The starting design is a 92-residue helical minibinder that lies against its target, a bacterial UPF0033 domain-containing protein, through its second and third helices.

Target sequence: MKVNYRLDFRGSITPITLLKVTQMIMKMAPDEVIEIQGSDLDAKQDLFRVLPESSYELISVDITDNKGSGSFYRILLKKRA

Starting design: SSSEAKKAYALPYLKDAKKKIKKLKRKVSKNPNKKKVADALDALIDIIEKVEKIIKKYDSADDEEFQELIDLSMDGIDILIAMLLPEAEANQ

Modelled complex:
Amino acid sequence: MKVNYRLDFRGSITPITLLKVTQMIMKMAPDEVIEIQGSDLDAKQDLFRVLPESSYELISVDITDNKGSGSFYRILLKKRA
Amino acid sequence: SSSEAKKAYALPYLKDAKKKIKKLKRKVSKNPNKKKVADALDALIDIIEKVEKIIKKYDSADDEEFQELIDLSMDGIDILIAMLLPEAEANQ
């Protein structure tokens, strides 16, 4: 699967990261795919709570527990028409 | 200071955004078919409150970084309101 955009927030603790995701999703064309990586699981949860389900298709969510380094998430979203 | 001027501009904007969202939530909460929209509005209020805390505590001399933070916050919040407004106001 082709990934059109990548945002990497690993090592970032700012609670504003989902607002940057929101800006990118607004700019994306239909069927484009974004990869989002980060380490703040509360920000991940907030993203899925706030985004209307009609605006995206969730392709995958992967969470990796790197002991000593904490948990990371990797999300693939596709922009809906 | 420049930092205090930016706070004096940004914090009322965020307060007004929260008022608008709370009004939408009261309307949406009366409709059981819009539970997900109500939860999304709650999440947006929570996000705005987190942003307010960051802005209030900002204490760096880097005015460009602070301005970028404010611009991102206002633009992202406006986008989310615009995405949620049609779902909140739908006649379903």

Binder helix 2 runs past target P15, L18 and V50, and its K36, D39, D46 and K50 form salt bridges with target E53, R49 and D46. Helix 3 lays L69, L72, I79, L80, M83 and L84 across a largely nonpolar surface extending from target I16 to P52. Its D75 and E87 hydrogen-bond to target Q23 and S54, respectively.

Each round applies substitutions to the running best and is judged against it. All structures and binding effects described here, however believable, are computed predictions and have not been measured.

## Round 1: positions 36 and 80

The binder changes K to Y at position 36 and L to E at position 80, and the design ranks far worse. No reliable complex is predicted, so only the old contacts can guide us. Tyrosine cannot replace the salt bridge to target E53, and glutamate brings a charge to where leucine met target T22 and V50. Either could be costly.

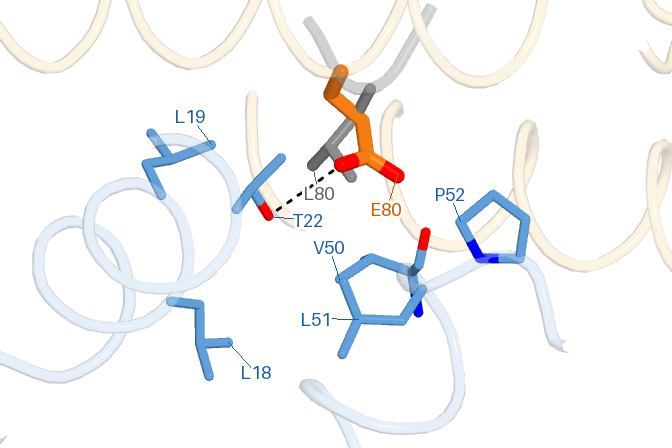
L to E at position 80 near target L18, T22 and V50, with the old side chain gray, the new one orange and target residues blue. Throughout, dashed lines are the polar contacts of just the one model drawn; the text goes by what most predictions agree on, which may be fewer bonds.

## Round 2: positions 39 and 40

With D to K at position 39 and A to S at position 40, the predicted effect is neutral. K39 gives up the salt bridge to target R49, while S40 trades contact with target V50 for a hydrogen bond to the R49 backbone. The bridge may be dispensable, or the new bond may offset its loss. The starting design stays.

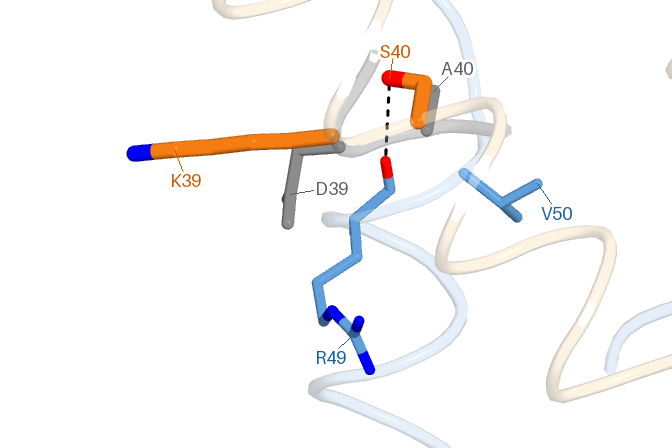
D to K at position 39 and A to S at position 40, beside target R49 and V50.

## Round 3: positions 40, 75 and 83

Substituting A to M at position 40, D to Y at position 75 and M to L at position 83 has a strongly negative predicted effect. M40 reaches target P52 as well as V50, but Y75 loses the hydrogen bond to target Q23, and L83 shifts from target L51 to M26 while keeping P52. Added nonpolar bulk does not make up for the disruption, whichever substitution causes it.

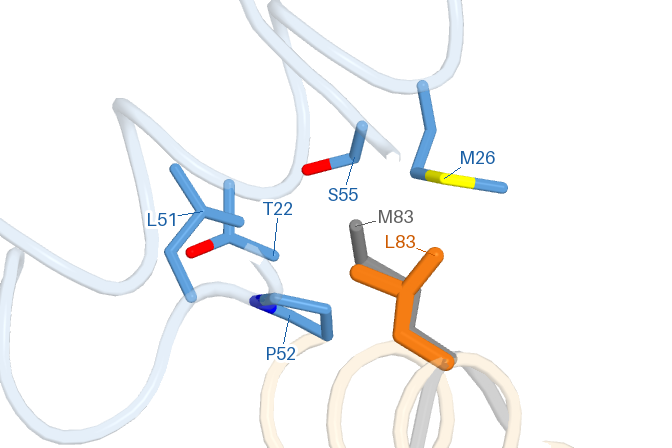
M to L at position 83, with target M26, L51 and P52.

## Round 4: positions 47 and 69

The substitutions are I to N at position 47 and L to F at position 69, and the design ranks better. N47 stays against target L18, releases V50 and hydrogen-bonds to target D46, a natural partner for an amide. F69 keeps the contact with target I16, offering it a broader nonpolar face. The credit cannot be divided, and both pass into the new running best.

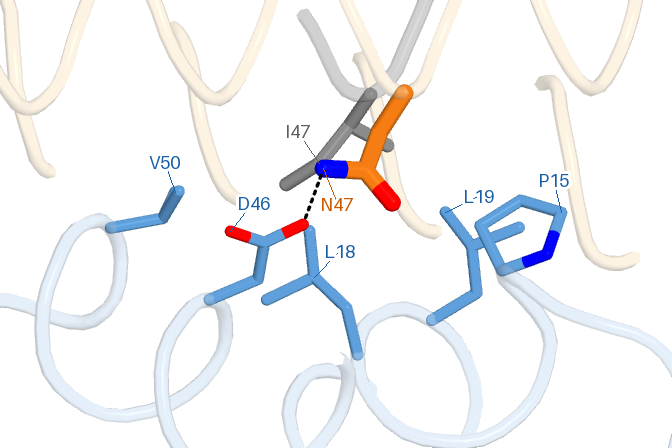
I to N at position 47, among target L18, D46 and V50.

## Round 5: positions 40, 47 and 54

For A to L at position 40, N to W at position 47 and I to Y at position 54, the predicted effect is strongly negative. L40 only grazes the target. W47 reaches target L19 but loses the hydrogen bond to target D46, and Y54 moves from target I13 to T14 while retaining P15. Across the interface, binder L72 and D75 both let go of target Q23, suggesting that the combined bulk shifts the binder.

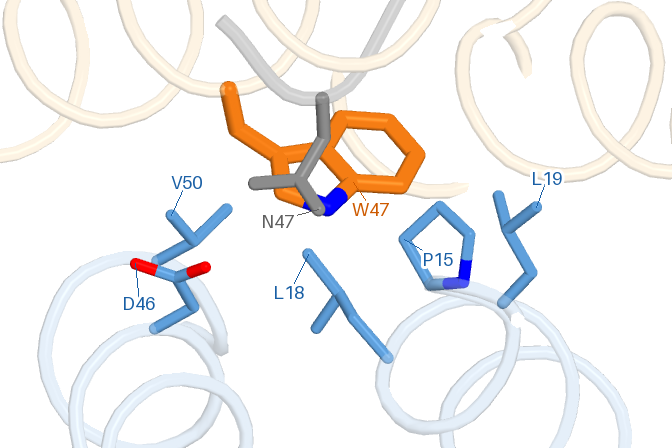
N to W at position 47, near target L18, L19 and D46.

## Round 6: positions 80 and 87

A design with L to Y at position 80 and E to Y at position 87 ranks far worse, and its placement on the target is uncertain. Binder L80 had nestled among target L18, T22 and V50, where a large ring with a hydroxyl may fit poorly. The hydrogen bond from binder E87 to target S54 is also at stake.

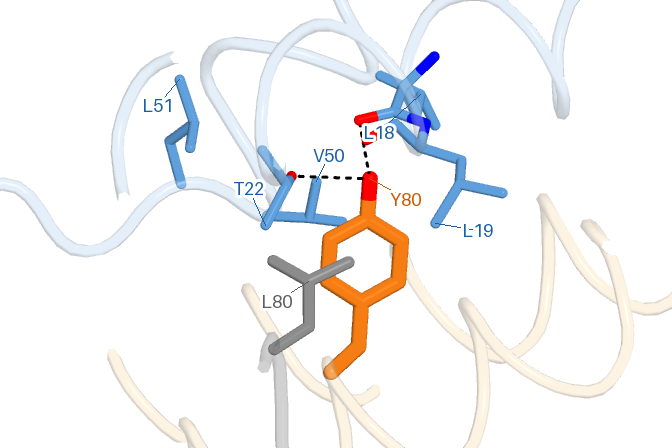
L to Y at position 80, with target L18, T22 and V50.

## Round 7: positions 39, 66 and 74

Changing D to E at position 39, F to L at position 66 and M to K at position 74 leaves the ranking about level. E39 keeps the charge but merely brushes target R49, and the other positions make no lasting target contact. This suggests that the salt bridge from position 39 contributes little. The round 4 design is retained.

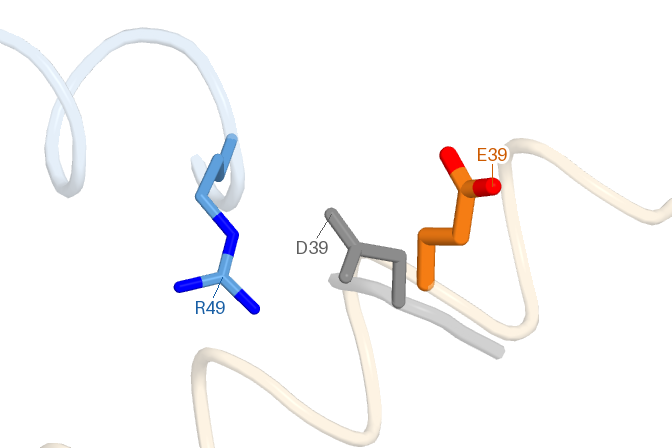
D to E at position 39, beside target R49.

## Round 8: positions 39, 54 and 72

Here D to Y at position 39, I to E at position 54 and L to D at position 72 together rank far worse. Y39 rests against target R49 without a salt bridge, and E54 withdraws from target P15. D72 gains a salt bridge to target K20 and a hydrogen bond to Q23, but abandons L19. The new polar bonds seem a poor exchange for the lost nonpolar contact.

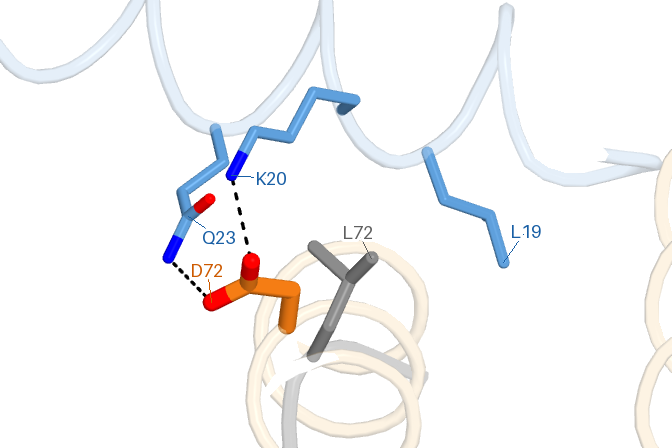
L to D at position 72, facing target L19, K20 and Q23.

## Round 9: positions 72 and 75

The predicted effect of L to A at position 72 with D to R at position 75 is strongly negative. Alanine is too short to cover target L19 and K20, leaving just a backbone hydrogen bond to Q23. R75 hardly reaches target Q23, which aspartate had hydrogen-bonded. Both substitutions probably loosen the same stretch of helix 3.

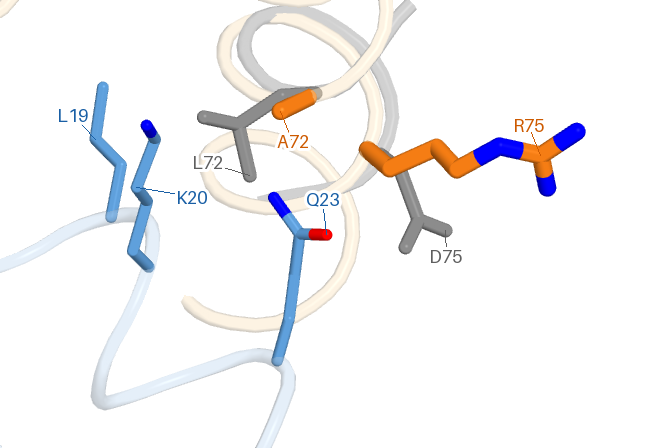
L to A at position 72 and D to R at position 75, with target L19, K20 and Q23.

## Round 10: positions 43 and 75

Pairing A to W at position 43 with D to T at position 75 gives a design that ranks far worse. The prediction settles on no dependable arrangement. Binder A43 had sat against target R49, perhaps with too little room for tryptophan, and threonine may be unable to bond to target Q23 as aspartate did.

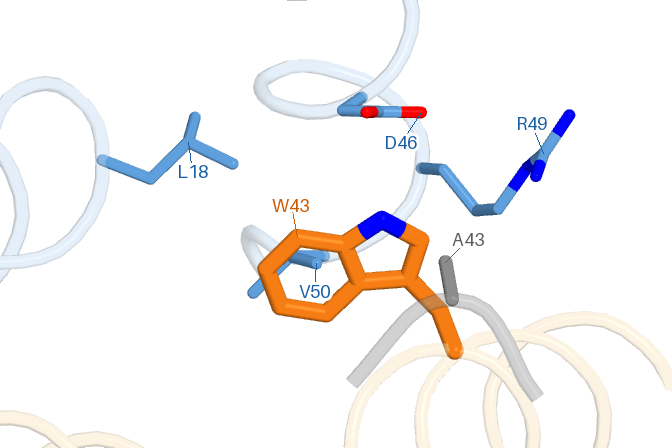
A to W at position 43, near target D46, R49 and V50.

## Round 11: positions 54, 76 and 83

With I to M at position 54, G to N at position 76 and M to V at position 83, the predicted effect is strongly negative. No trustworthy complex emerges. Binder G76 had lain just off target L19 and T22, so a side chain there might push the helices apart. Valine also has less reach toward target P52, and methionine changes the shape presented to target P15.

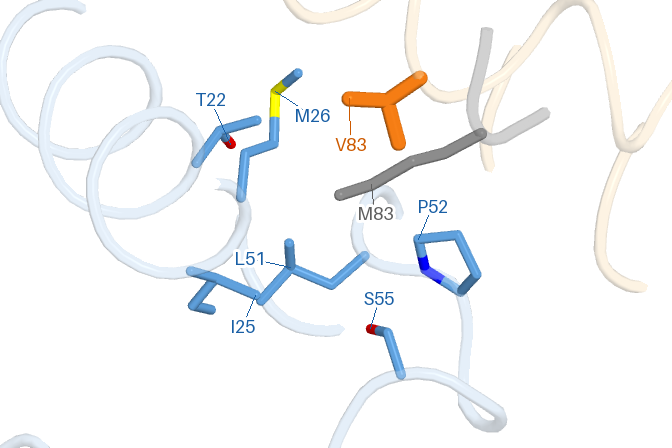
M to V at position 83, near target M26, L51 and P52.

## Round 12: positions 40, 47 and 86

The binder changes A to S at position 40, N to F at position 47 and P to E at position 86, and the predicted effect is positive. S40 hydrogen-bonds to the backbone of target R49. F47 gives up asparagine's hydrogen bond but spreads over target L18, L19 and D46. E86 makes no persistent target contact, though removing proline may steady the helix.

Elsewhere, binder F69 gains target P15, binder L80 gains target L51, and binder D46 takes over from D39 in pairing with target R49. No substitution can be credited alone, and all are carried into the new running best.

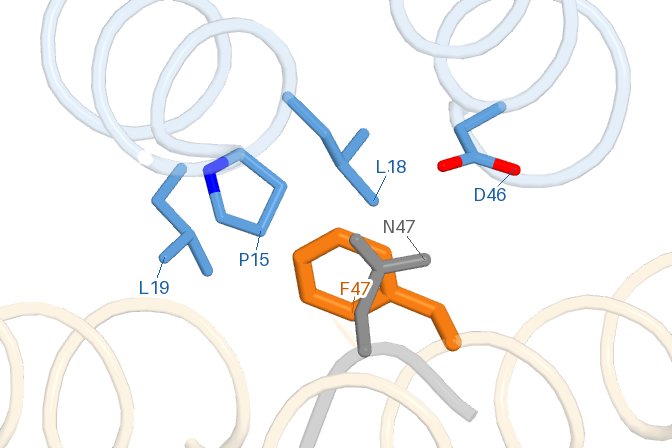
N to F at position 47, against target L18, L19 and D46.

## Round 13: positions 6, 47 and 74

Combining K to I at position 6, F to N at position 47 and M to K at position 74 has a neutral predicted effect. Positions 6 and 74 stay clear of the target. N47 loses target L19 but keeps L18 and D46, while binder K50, V51 and I54 gain contacts along target I13 to P15. Phenylalanine therefore seems unlikely to explain the previous gain by itself. The running best keeps F47.

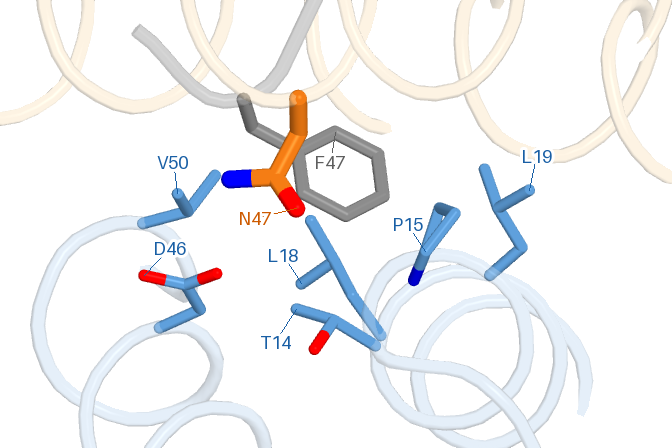
F to N at position 47, with target L18, L19 and D46.

## Round 14: positions 80 and 83

After L to Y at position 80 and M to N at position 83, the design ranks far worse. Y80 hydrogen-bonds to target T22 and the L18 backbone but loses L51, and N83 loses target M26. On helix 2, binder L44 leaves target V50 and binder D46 leaves target R49. Polar groups appear to suit this greasy patch poorly, even when they find partners.

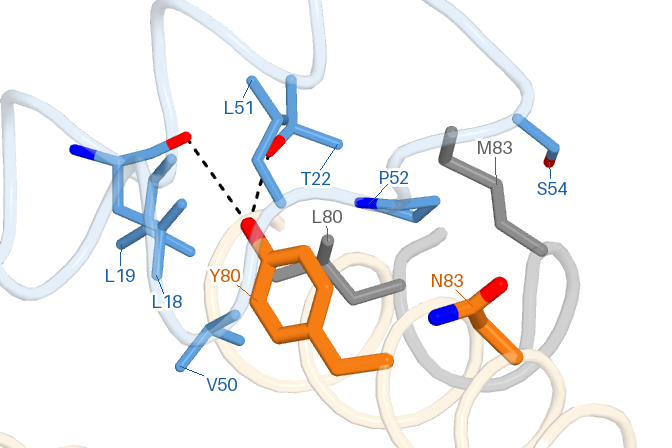
L to Y at position 80 and M to N at position 83, near target L18, T22, V50 and P52.

## Round 15: positions 3 and 73

Substituting S to Y at position 3 and S to A at position 73 makes no clear difference to the ranking. Position 3 does not engage the target, and A73 skims target L19 just as serine did, so the hydroxyl seems unnecessary. Neither substitution is kept.

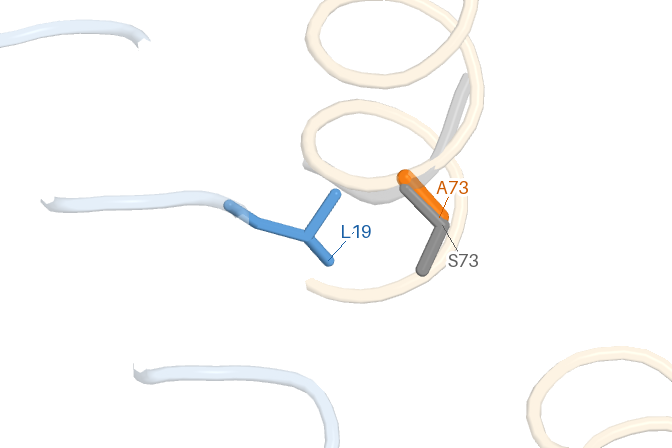
S to A at position 73, beside target L19.

## Round 16: positions 47, 76 and 84

The set of F to I at position 47, G to L at position 76 and L to M at position 84 ranks far worse, with no credible docked structure. Isoleucine at 47 allowed a complex in the starting design, and methionine could plausibly still meet target P52. Suspicion therefore falls on L76, which adds bulk close to target L19 and T22, though its effect is not isolated.

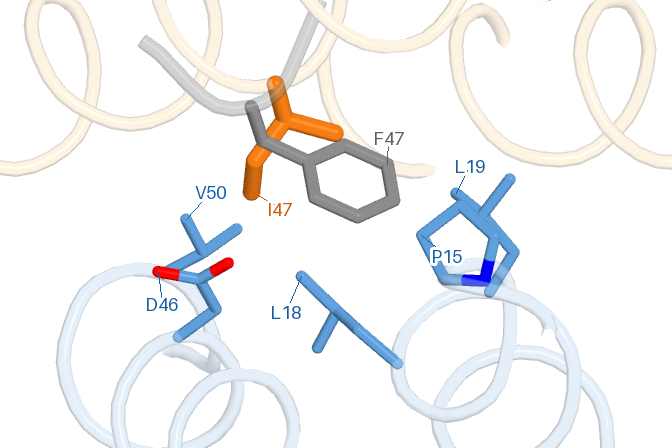
F to I at position 47, near target L18, L19 and D46.

## Round 17: positions 82 and 90

For A to Q at position 82 and A to R at position 90, the predicted effect is neutral. Q82 stays off the target, while R90, in the binder's terminal loop, adds a hydrogen bond to target S54. Such a peripheral bond may gain little over bonding to water. The running best is unchanged.

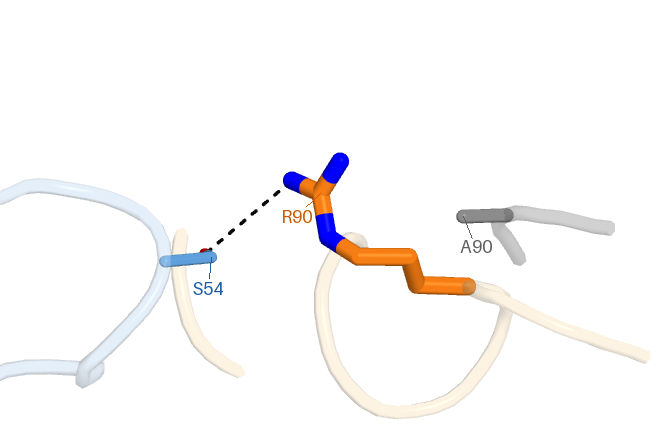
A to R at position 90, beside target S54.

## Round 18: positions 43, 68 and 83

With A to L at position 43, E to M at position 68 and M to I at position 83, the design ranks far worse. L43 still meets target R49, I83 still meets target M26 and P52, and M68 loses only a faint contact with target K20. These local contacts do not explain the drop. Binder D46 does lose its salt bridge to target R49, possibly because of the bulkier L43.

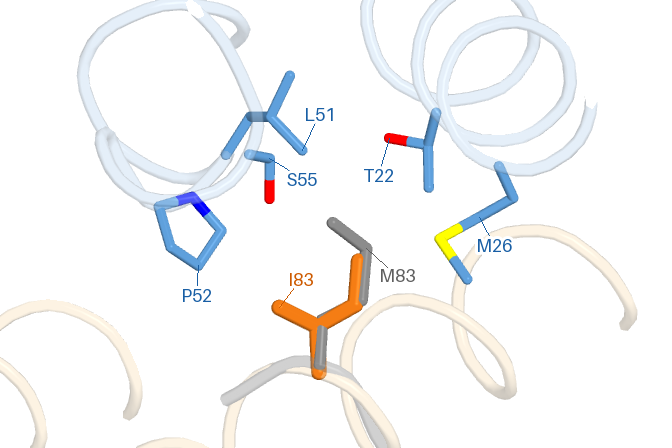
M to I at position 83, with target M26 and P52.

## Round 19: positions 44, 47 and 73

The predicted effect is strongly negative for L to A at position 44, F to W at position 47 and S to Q at position 73. The binder's position cannot be modelled with confidence. Alanine would cover less of target V50, while tryptophan and glutamine might crowd target L19.

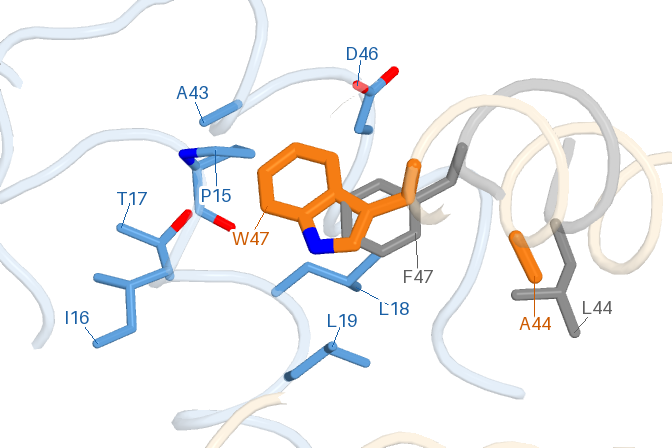
L to A at position 44 and F to W at position 47, near target L18, L19 and D46.

## What the target wants

The overall best is the round 12 design, which ranks far better than the start and has a confidently predicted interface. It differs from the start by A to S at position 40, I to F at position 47, L to F at position 69 and P to E at position 86.

Final design: SSSEAKKAYALPYLKDAKKKIKKLKRKVSKNPNKKKVADSLDALIDFIEKVEKIIKKYDSADDEEFQEFIDLSMDGIDILIAMLLEEAEANQ

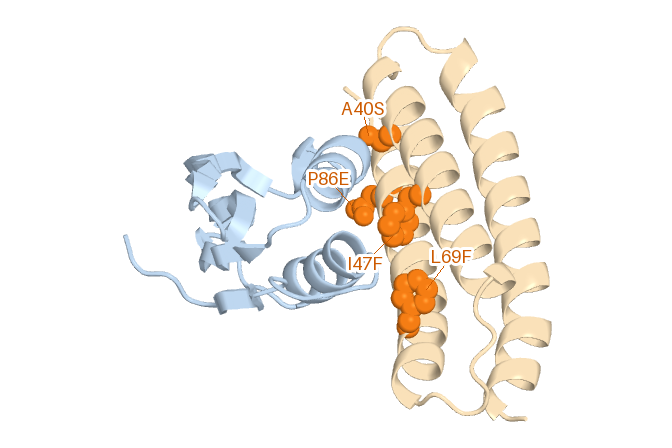
The final complex, with the target pale blue, the binder pale orange and side chains that differ from the start as orange spheres.

Because substitutions came in groups, preferences at single positions are inferences. The predictions favor a nonpolar core: binder I54 and F69 around target P15, L72 across target I16, L19, K20 and Q23, and L44, I79, L80, M83 and L84 over the patch formed by target L18, T22, M26, V50, L51 and P52. Every design that replaces I54, L72, L80 or M83 ranks far worse. Position 47, facing target L18 and D46, accommodates phenylalanine or asparagine, whereas tryptophan appears only in much poorer designs.

Around this core, the predictions favor keeping binder D75 for its hydrogen bond to target Q23, and small residues at binder positions 40, 43, 73 and 76. Binder K36, D46, K50 and E87 supply further polar contacts, though their individual worth is untested, and the salt bridge from position 39 appears optional. The changes to avoid are added bulk where the helices approach the target closely, and charged or polar groups in place of the core leucines and methionine, even when they offer new hydrogen bonds.